An exposed stretch of β-strands poses a mixed chemical problem: its nonpolar side chains need cover, its backbone needs hydrogen-bond partners, and its charges are already well served by water. The site considered here, on the sporulation protein YabP from Oscillospiraceae, presented all these features to an 89-residue minibinder. All structures were modelled, and all binding outcomes were estimated from computed interface scores, never measured.

Target sequence: MNENNIQTKPHNVIIDNRRKMELTGVRDVSGFDEQTVSLITEMGGLVIKGTGLHITRLSLDTGDVTVEGNVNAMQYTTAGTPSKGIVSKLFR

Starting binder sequence: SPGPQEVVRIKAPDGSTHLLNARVDGDYVLLNALKANVEMPAPPRRRVPLSDPDAKQDIVDFIKENFPEVKSADVVIDGDSIKITVKLN

Structure prediction before any mutation:
């Protein structure tokens, strides 16, 4: 049947040899320097750690970001509130 | 430890959004410029000493050098935080 008419950009991360990351579903960039790139993605906050990091391509209109450098770690931060749906139900 | 990052969004004439990052880090303001839809193997950056009496003007100069669509910028530094407001042409 039809795709849902709600268009959510998928969030994908491709890591190439730990030297290049291609990310989709990026809503915003909250910080960037040579050691840290902090993103707000469709799936929550994402912190990329490394050395010599820099954003080589940025398109917030399409939600695409490319990060190059030496990638050491990536960590999603807390994306939402715990038990949000359960609490809302209890207070109808 | 460094202060919070101030990420300024600058809308370019072609509709894309460029970014400026600024933050206080010890005795310096660290600046990074990022232009949308351009390959940037060496993005522009600058360290501006807070002890420089022209520090705010140096920050404004960096912004205008990298973002010609910016007419003016207002820089407020308060402790370890920096706030930048830009006016476009």
């Amino acid at each position: 049947m039809n795709e849902n008419n709600i268009q959510t950009k998928p969030h994908n991360v491709i890591i190439d040899n730990r030297r290049k990351m291609e990310l989709t579903g990026v809503r915003d960039v909250s910080g960037f320097d040579e050691q840290t790139v902090s993103l707000i993605t469709e799936m929550g906050g994402l912190v990329i750690k490394g050395t010599g990091l820099h954003i080589t391509r940025l398109s917030l209109d399409t939600g695409d970001v490319t990060v190059e450098g030496n990638v050491n770690a990536m960590q999603y931060t807390t994306a939402g509130t715990p038990s949000k749906g359960i609490v809302s139900k209890l207070f109808r | 430890s460094p202060g919070p990052q101030e990420v300024v969004r600058i809308k370019a004439p072609d509709g894309s959004t460029h970014l400026l990052n600024a933050r206080v880090d010890g005795d310096y303001v660290l600046l990074n410029a990022l232009k949308a839809n351009v390959e940037m193997p060496a993005p522009p950056r600058r360290r501006v000493p807070l002890s420089d009496p022209d520090a705010k003007q140096d920050i404004v100069d960096f912004i205008k050098e990298n973002f010609p669509e910016v007419k003016s910028a207002d820089v407020v530094i308060d402790g370890d935080s920096i706030k930048i407001t830009v006016k476009l042409n």

The site comprised two target segments, Asp28 to Glu34 and His54 to Ser59, along with Glu68. Binder Leu19 and Leu34 covered its hydrophobic residues, three binder arginines paired with its acids, and a binder loop ran alongside the second segment. Each design added mutations to the parent, the best binder up to that point, and was compared with it.

## Design 1: Arg9 and Val38

Arg9→Ser replaced a strand residue that formed a salt bridge with target Asp28, while Val38→Ile enlarged a loop residue that grazed target Thr56. The pair was predicted to be neutral, and the parent was retained. Ser9 scarcely reached target Asp28, and Ile38 only brushed target Thr56 and Arg57. The salt bridge therefore seemed dispensable here, perhaps because water competes well for exposed charges.

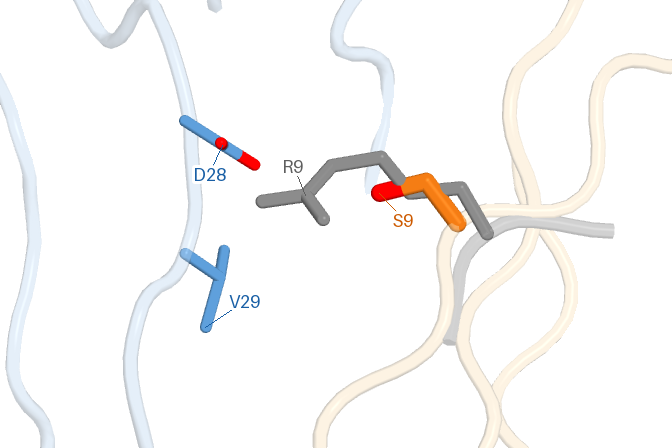
Arg9→Ser beside target Asp28 and Val29, with the old side chain gray, the new one orange and target residues blue. In every panel, a dashed line is a polar contact in that particular model; the text follows the consensus of the predictions, so the two can differ.

## Design 2: Leu19, Leu34 and Pro41

Leu19→Val and Leu34→Gly shortened two strand residues. Both had rested on target Phe32 and Leu58, with the first also reaching Val29 and the second Ile55. Pro41→Arg changed a loop residue with no steady partner. The design was inferior by the score, and no reliable binding pose emerged. Stripping nonpolar surface from both leucines probably left the hydrophobic patch poorly covered.

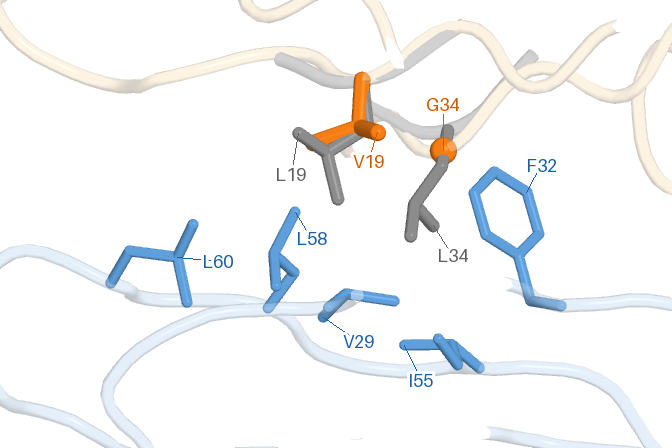
Leu19→Val and Leu34→Gly, laid onto the parent's pose, with target Val29, Phe32, Ile55, Leu58 and Leu60.

## Design 3: Val7 and Asn32

Binder Val7 lay against target Ser30, and binder Asn32 lightly touched target Phe32. Together, Val7→His and Asn32→Phe were predicted to be deleterious. The model could not place the binder with confidence. Two rings may have crowded the closely apposed strands, but neither could be blamed individually.

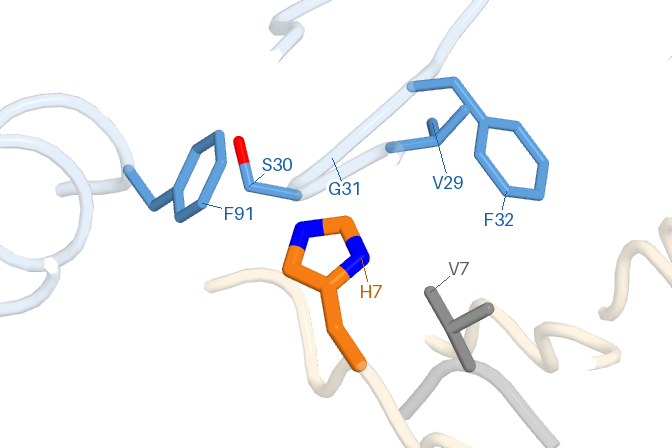
Val7→His near target Val29, Ser30, Gly31, Phe32 and Phe91.

## Design 4: Arg9, Glu39 and Met40

Arg9→Phe removed the partner of target Asp28. In the loop, Glu39→Arg altered a residue that skimmed target Thr56, and Met40→Glu altered one whose backbone hydrogen-bonded to that threonine's backbone. By the score, this combination was inferior, and its pose was uncertain. Since serine had been tolerated at position 9, the missing salt bridge seemed an insufficient explanation. The aromatic bulk or the rearranged loop charges might have contributed.

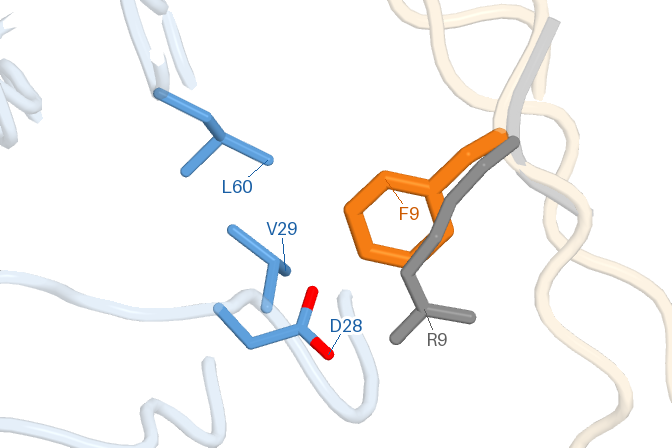
Arg9→Phe, laid onto the parent's pose, with target Asp28, Val29 and Leu60.

## Design 5: Arg9, Asn21 and Leu34

This design combined Arg9→Asn, opposite target Asp28, with Asn21→Val and Leu34→Met. Asn21 had packed against target Phe32, and Leu34 against target Phe32, Ile55 and Leu58. The set was predicted to be deleterious and gave no dependable complex. Methionine is nonpolar but more flexible than leucine, and valine lacks asparagine's hydrogen-bonding amide. Either difference could have mattered.

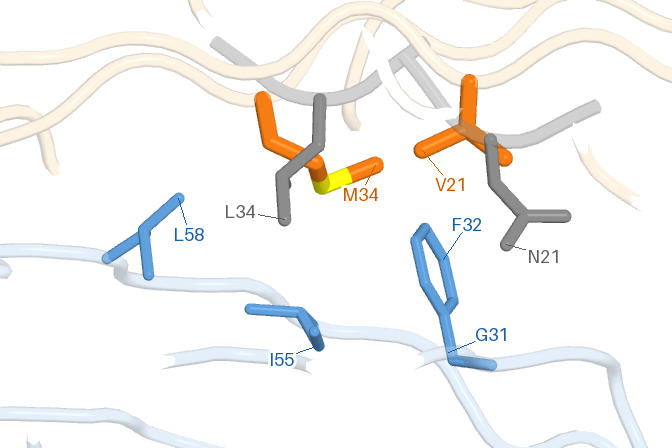
Leu34→Met and Asn21→Val with target Gly31, Phe32, Ile55 and Leu58.

## Design 6: Leu20, Leu34 and Glu39

Leu20→Glu and Leu34→Glu put acids on two binder strands, where Leu20 had just touched target Phe32 and Leu34 had covered the hydrophobic patch. Glu39→Arg reversed a charge near target Thr56. The result was inferior by the score, with no settled pose. Burying a carboxylate among nonpolar groups costs hydration energy, making position 34 a likely culprit, though changing Leu20 could also have disturbed the fold.

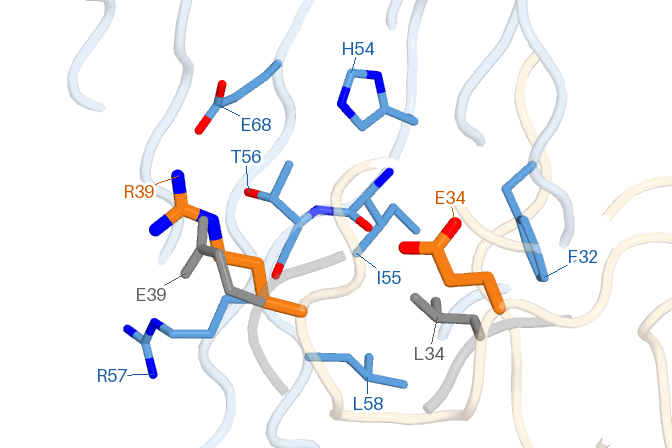
Leu34→Glu and Glu39→Arg, laid onto the parent's pose, with target Phe32, His54 to Leu58, and Glu68.

## Design 7: Arg9, Arg23 and Glu39

Arg9→Tyr and Arg23→Asp replaced the salt-bridge partners of target Asp28 and Asp33, respectively. Glu39→Asn neutralized the loop residue bordering target Thr56. The three were predicted to be deleterious, and the binder's placement became doubtful. Losing two positive charges while setting an acid opposite target Asp33 plausibly spoiled the electrostatic match.

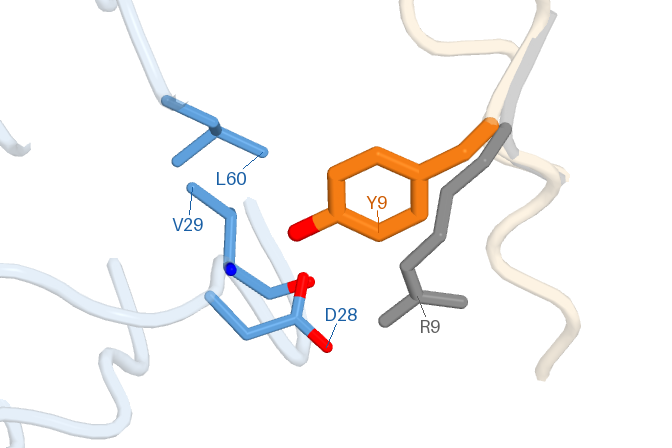
Arg9→Tyr, laid onto the parent's pose, with target Asp28, Val29 and Leu60.

## Design 8: Met40 and Pro41

Met40→Asn and Pro41→Lys changed adjacent loop residues. The methionine had shared a backbone hydrogen bond with target Thr56, whereas the proline had no lasting contact. This design was far superior by the score and became the parent.

Asn40 kept the backbone bond, packed against target Thr56 and added a side-chain hydrogen bond to its backbone. Lys41 only grazed target His54. A short amide can satisfy exposed peptide groups, which may explain the gain, but removing proline could also have let the loop settle differently.

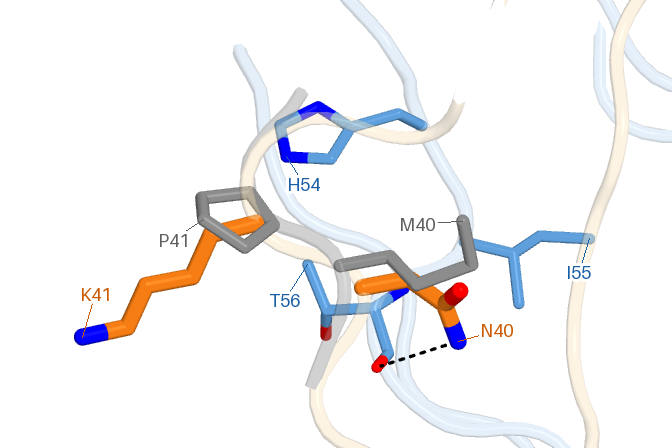
Met40→Asn and Pro41→Lys alongside target His54, Ile55 and Thr56.

## Design 9: Leu34, Val38 and Glu39

Leu34→His placed a polar ring at the position covering target Phe32, Ile55 and Leu58. Val38→Leu altered a marginal contact with target Thr56 and Arg57. Glu39→Leu removed an acid that, in this parent, paired with target Arg57 but also lay near target Glu68. The mutations were predicted to be strongly deleterious, and no trustworthy pose remained. Histidine probably suited the nonpolar patch poorly, and the lost ion pair may have added to the cost.

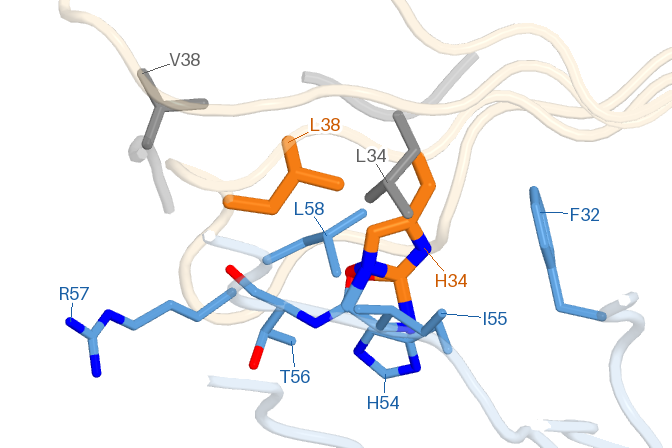
Leu34→His and Val38→Leu with target Phe32 and His54 to Leu58.

## Design 10: Gln5, Leu30 and Thr85

Gln5→Asn shortened a loop residue that packed on target Gly31 and hydrogen-bonded to target Asp33 and the backbone of Phe32. Leu30→Ala and Thr85→Glu changed strand residues with no steady target contact. The combination was predicted to be strongly beneficial, and all three mutations were carried forward.

Asn5 kept only the packing contact, while Ala30 and Glu85 stayed out of the interface. Elsewhere, binder Asn21 gained packing against target Gly31, and binder Asn32 against target Phe32 and Asp33. The sheet may have seated more closely, but the contacts did not reveal which mutation was responsible.

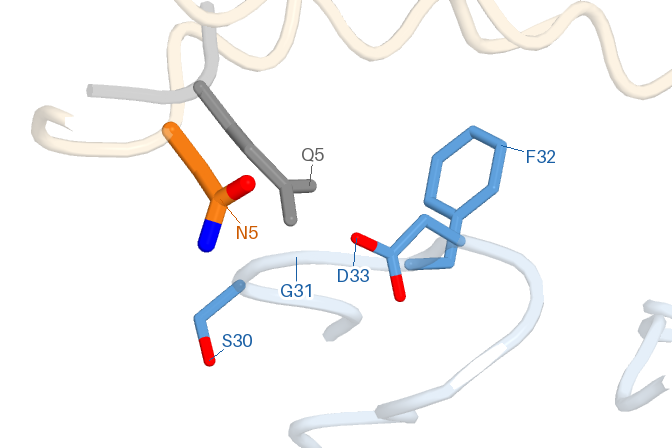
Gln5→Asn beside target Ser30, Gly31, Phe32 and Asp33.

## Design 11: Val7, Lys41 and Ala55

Val7→Pro changed the strand residue resting on target Ser30. Lys41→Thr changed a residue whose backbone now hydrogen-bonded to target His54, and Ala55→Pro fell in a helix outside the interface. By the score, the design was far inferior.

Pro7 touched target Ser30, Gly31 and Phe32, and Thr41 preserved the backbone bond. However, binder Asn5 and Asn21 lost their packing on target Gly31, as did binder Asn32 on target Asp33. Proline lacks a backbone NH and may have distorted the strand, the helix or both.

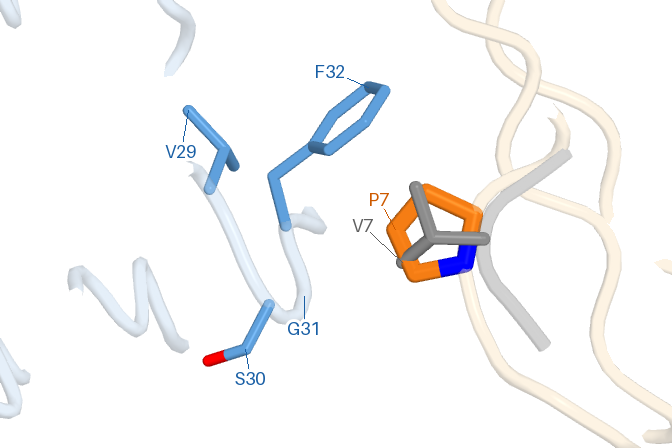
Val7→Pro with target Val29, Ser30, Gly31 and Phe32.

## Design 12: Arg9 and Asn21

Arg9→Ile and Asn21→Tyr replaced two hydrogen-bonding residues. In this parent, Arg9 engaged target Asp28 and the backbone of Val29, while Asn21 packed on target Gly31 and Phe32 and bonded to the latter's backbone. The pair was predicted to be highly deleterious, leaving the pose unresolved. Tyrosine may have been too large for the close approach to the glycine, and isoleucine could not supply arginine's polar contacts.

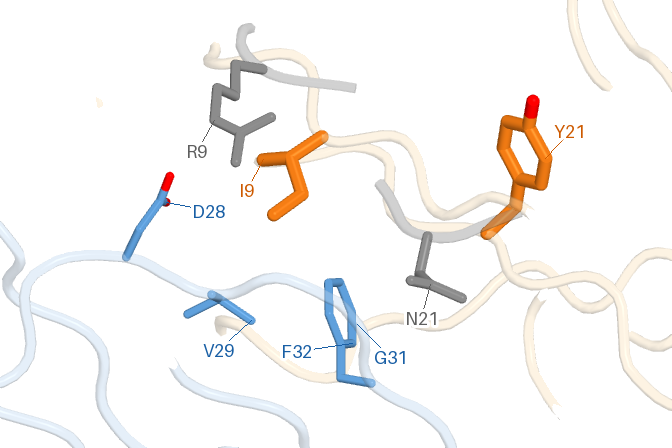
Arg9→Ile and Asn21→Tyr, laid onto the parent's pose, with target Asp28, Val29, Gly31 and Phe32.

## Design 13: Val7, Ala33 and Leu34

Val7→Gly removed the side chain lying on target Ser30, and Ala33→Ile enlarged one at the fringe of target Phe32. Leu34→Phe put an aromatic ring where leucine had met target Phe32, Ile55 and Leu58. This design was inferior by the score.

Gly7 made no steady contact, and Ile33 remained peripheral. Binder Phe34 packed along target Ile55 to Leu58 but no longer on Phe32. Binder Leu19 lost target Val29, binder Asn37 lost its backbone bond to target Leu58, and binder Asp25 approached the like-charged target Asp33. The interface appeared to have loosened in several places.

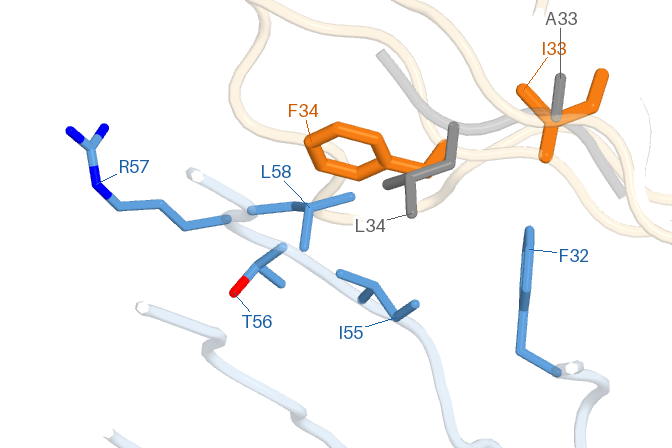
Leu34→Phe and Ala33→Ile with target Phe32 and Ile55 to Leu58.

## Design 14: Leu34 and Val38

Leu34→Phe, again at the hydrophobic patch, was paired with Val38→Thr, where valine had lightly touched target Thr56 and Arg57. These mutations were predicted to be neutral, so the parent stayed.

Binder Phe34 again lay along target Ile55 to Leu58, and Thr38 just reached target Thr56. The loop lost its backbone-to-backbone bonds with target Thr56 and Leu58, but binder Asn40 gained a backbone bond to target His54, and binder Glu39 moved clear of target Glu68. These changes may have balanced out. Tolerance of phenylalanine here suggested that the previous design's decline involved Val7→Gly or Ala33→Ile.

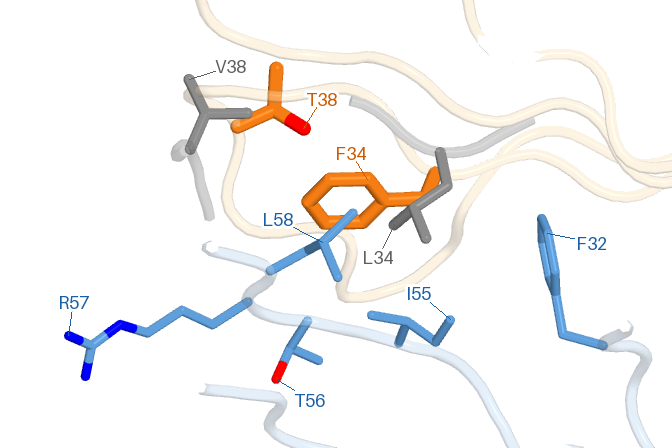
Leu34→Phe and Val38→Thr with target Phe32 and Ile55 to Leu58.

## Design 15: Leu19, Arg23 and Arg45

Leu19→Ala trimmed the residue covering target Val29, Phe32 and Leu58. Arg23→Glu and Arg45→Glu reversed the charges paired with target Asp33 and Glu34, respectively. The design was far inferior by the score.

The pose shifted. Ala19 reached only target Phe32, each new glutamate faced a target acid, and binder Asn5 and Asn21 no longer packed on target Gly31. Repulsion and reduced hydrophobic cover probably both contributed, although their shares could not be separated.

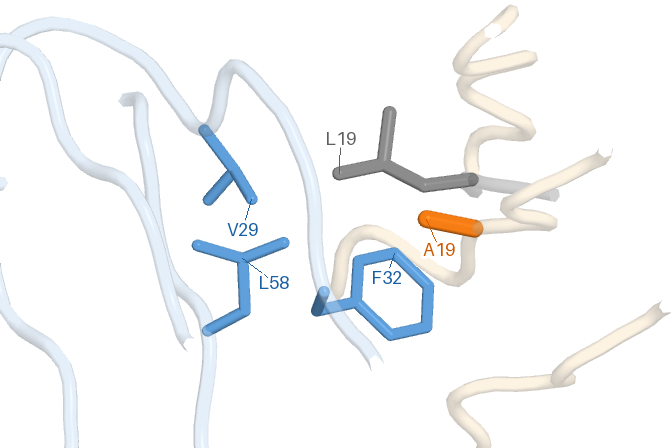
Leu19→Ala opposite target Val29, Phe32 and Leu58.

## Design 16: Ala36 and Asn40

Ala36→Ile enlarged a loop residue that skimmed target Leu58. Asn40→Leu replaced the residue that packed on target Thr56 and bonded to its backbone through both main chain and side chain. Together they were predicted to be severely deleterious.

Ile36 gained packing on target Leu58, but Leu40 merely brushed target His54 and Thr56, without those hydrogen bonds. Binder Asn32 also lost a hydrogen bond to target Glu34. Leucine resembles asparagine in shape, so the result suggested that the amide mattered, though Ile36 might also have displaced the loop.

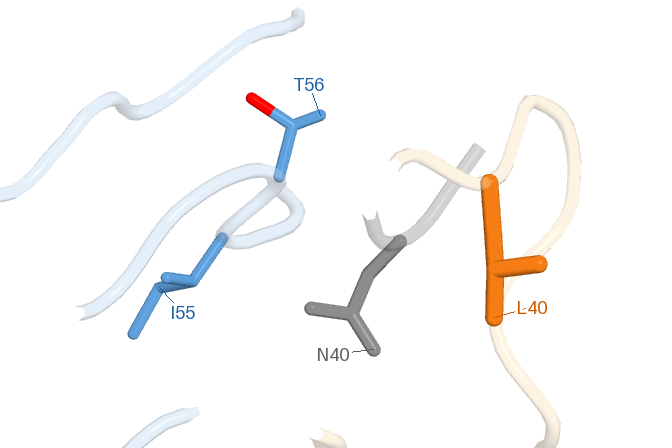
Asn40→Leu beside target Ile55 and Thr56.

## What the site asked of a binder

Design 10 was the best overall, carrying Gln5→Asn, Leu30→Ala, Met40→Asn, Pro41→Lys and Thr85→Glu. It was far superior to the starting binder by the score, and its interface was modelled with confidence.

Final binder sequence: SPGPNEVVRIKAPDGSTHLLNARVDGDYVALNALKANVENKAPPRRRVPLSDPDAKQDIVDFIKENFPEVKSADVVIDGDSIKIEVKLN

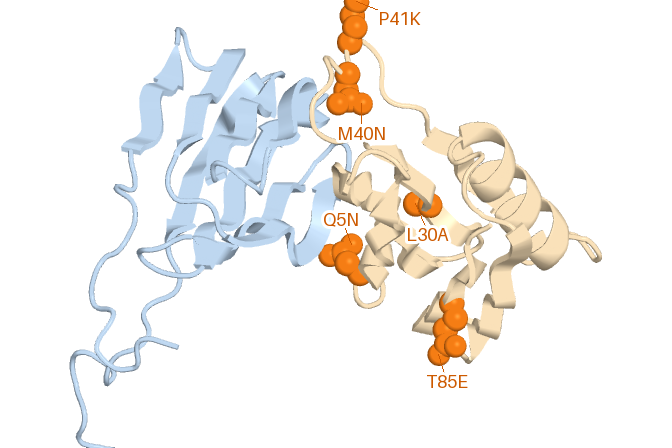
The final complex, with the target pale blue, the binder pale orange and side chains that differ from the start shown as orange spheres.

Because mutations always came in groups, preferences at single positions remained inferences. The predictions favored large nonpolar side chains at binder positions 19 and 34, covering target Val29, Phe32, Ile55 and Leu58. Leucine served at both, and phenylalanine could be tolerated at 34.

Around this center, they favored compact residues: binder Val7 on target Ser30, binder Asn5, Asn21 and Asn32 along target Gly31 to Glu34, and binder Asn40, followed by Lys41, beside target His54 to Thr56. Positive charge at binder positions 23 and 45 suited target Asp33 and Glu34. Arg9 complemented target Asp28, although serine was tolerated there in the starting binder.

The predictions argued against small or polar residues over the hydrophobic patch, acids facing the target's acids, prolines within the binder's strand or helix, and exchanging the interface asparagines for nonpolar or aromatic side chains.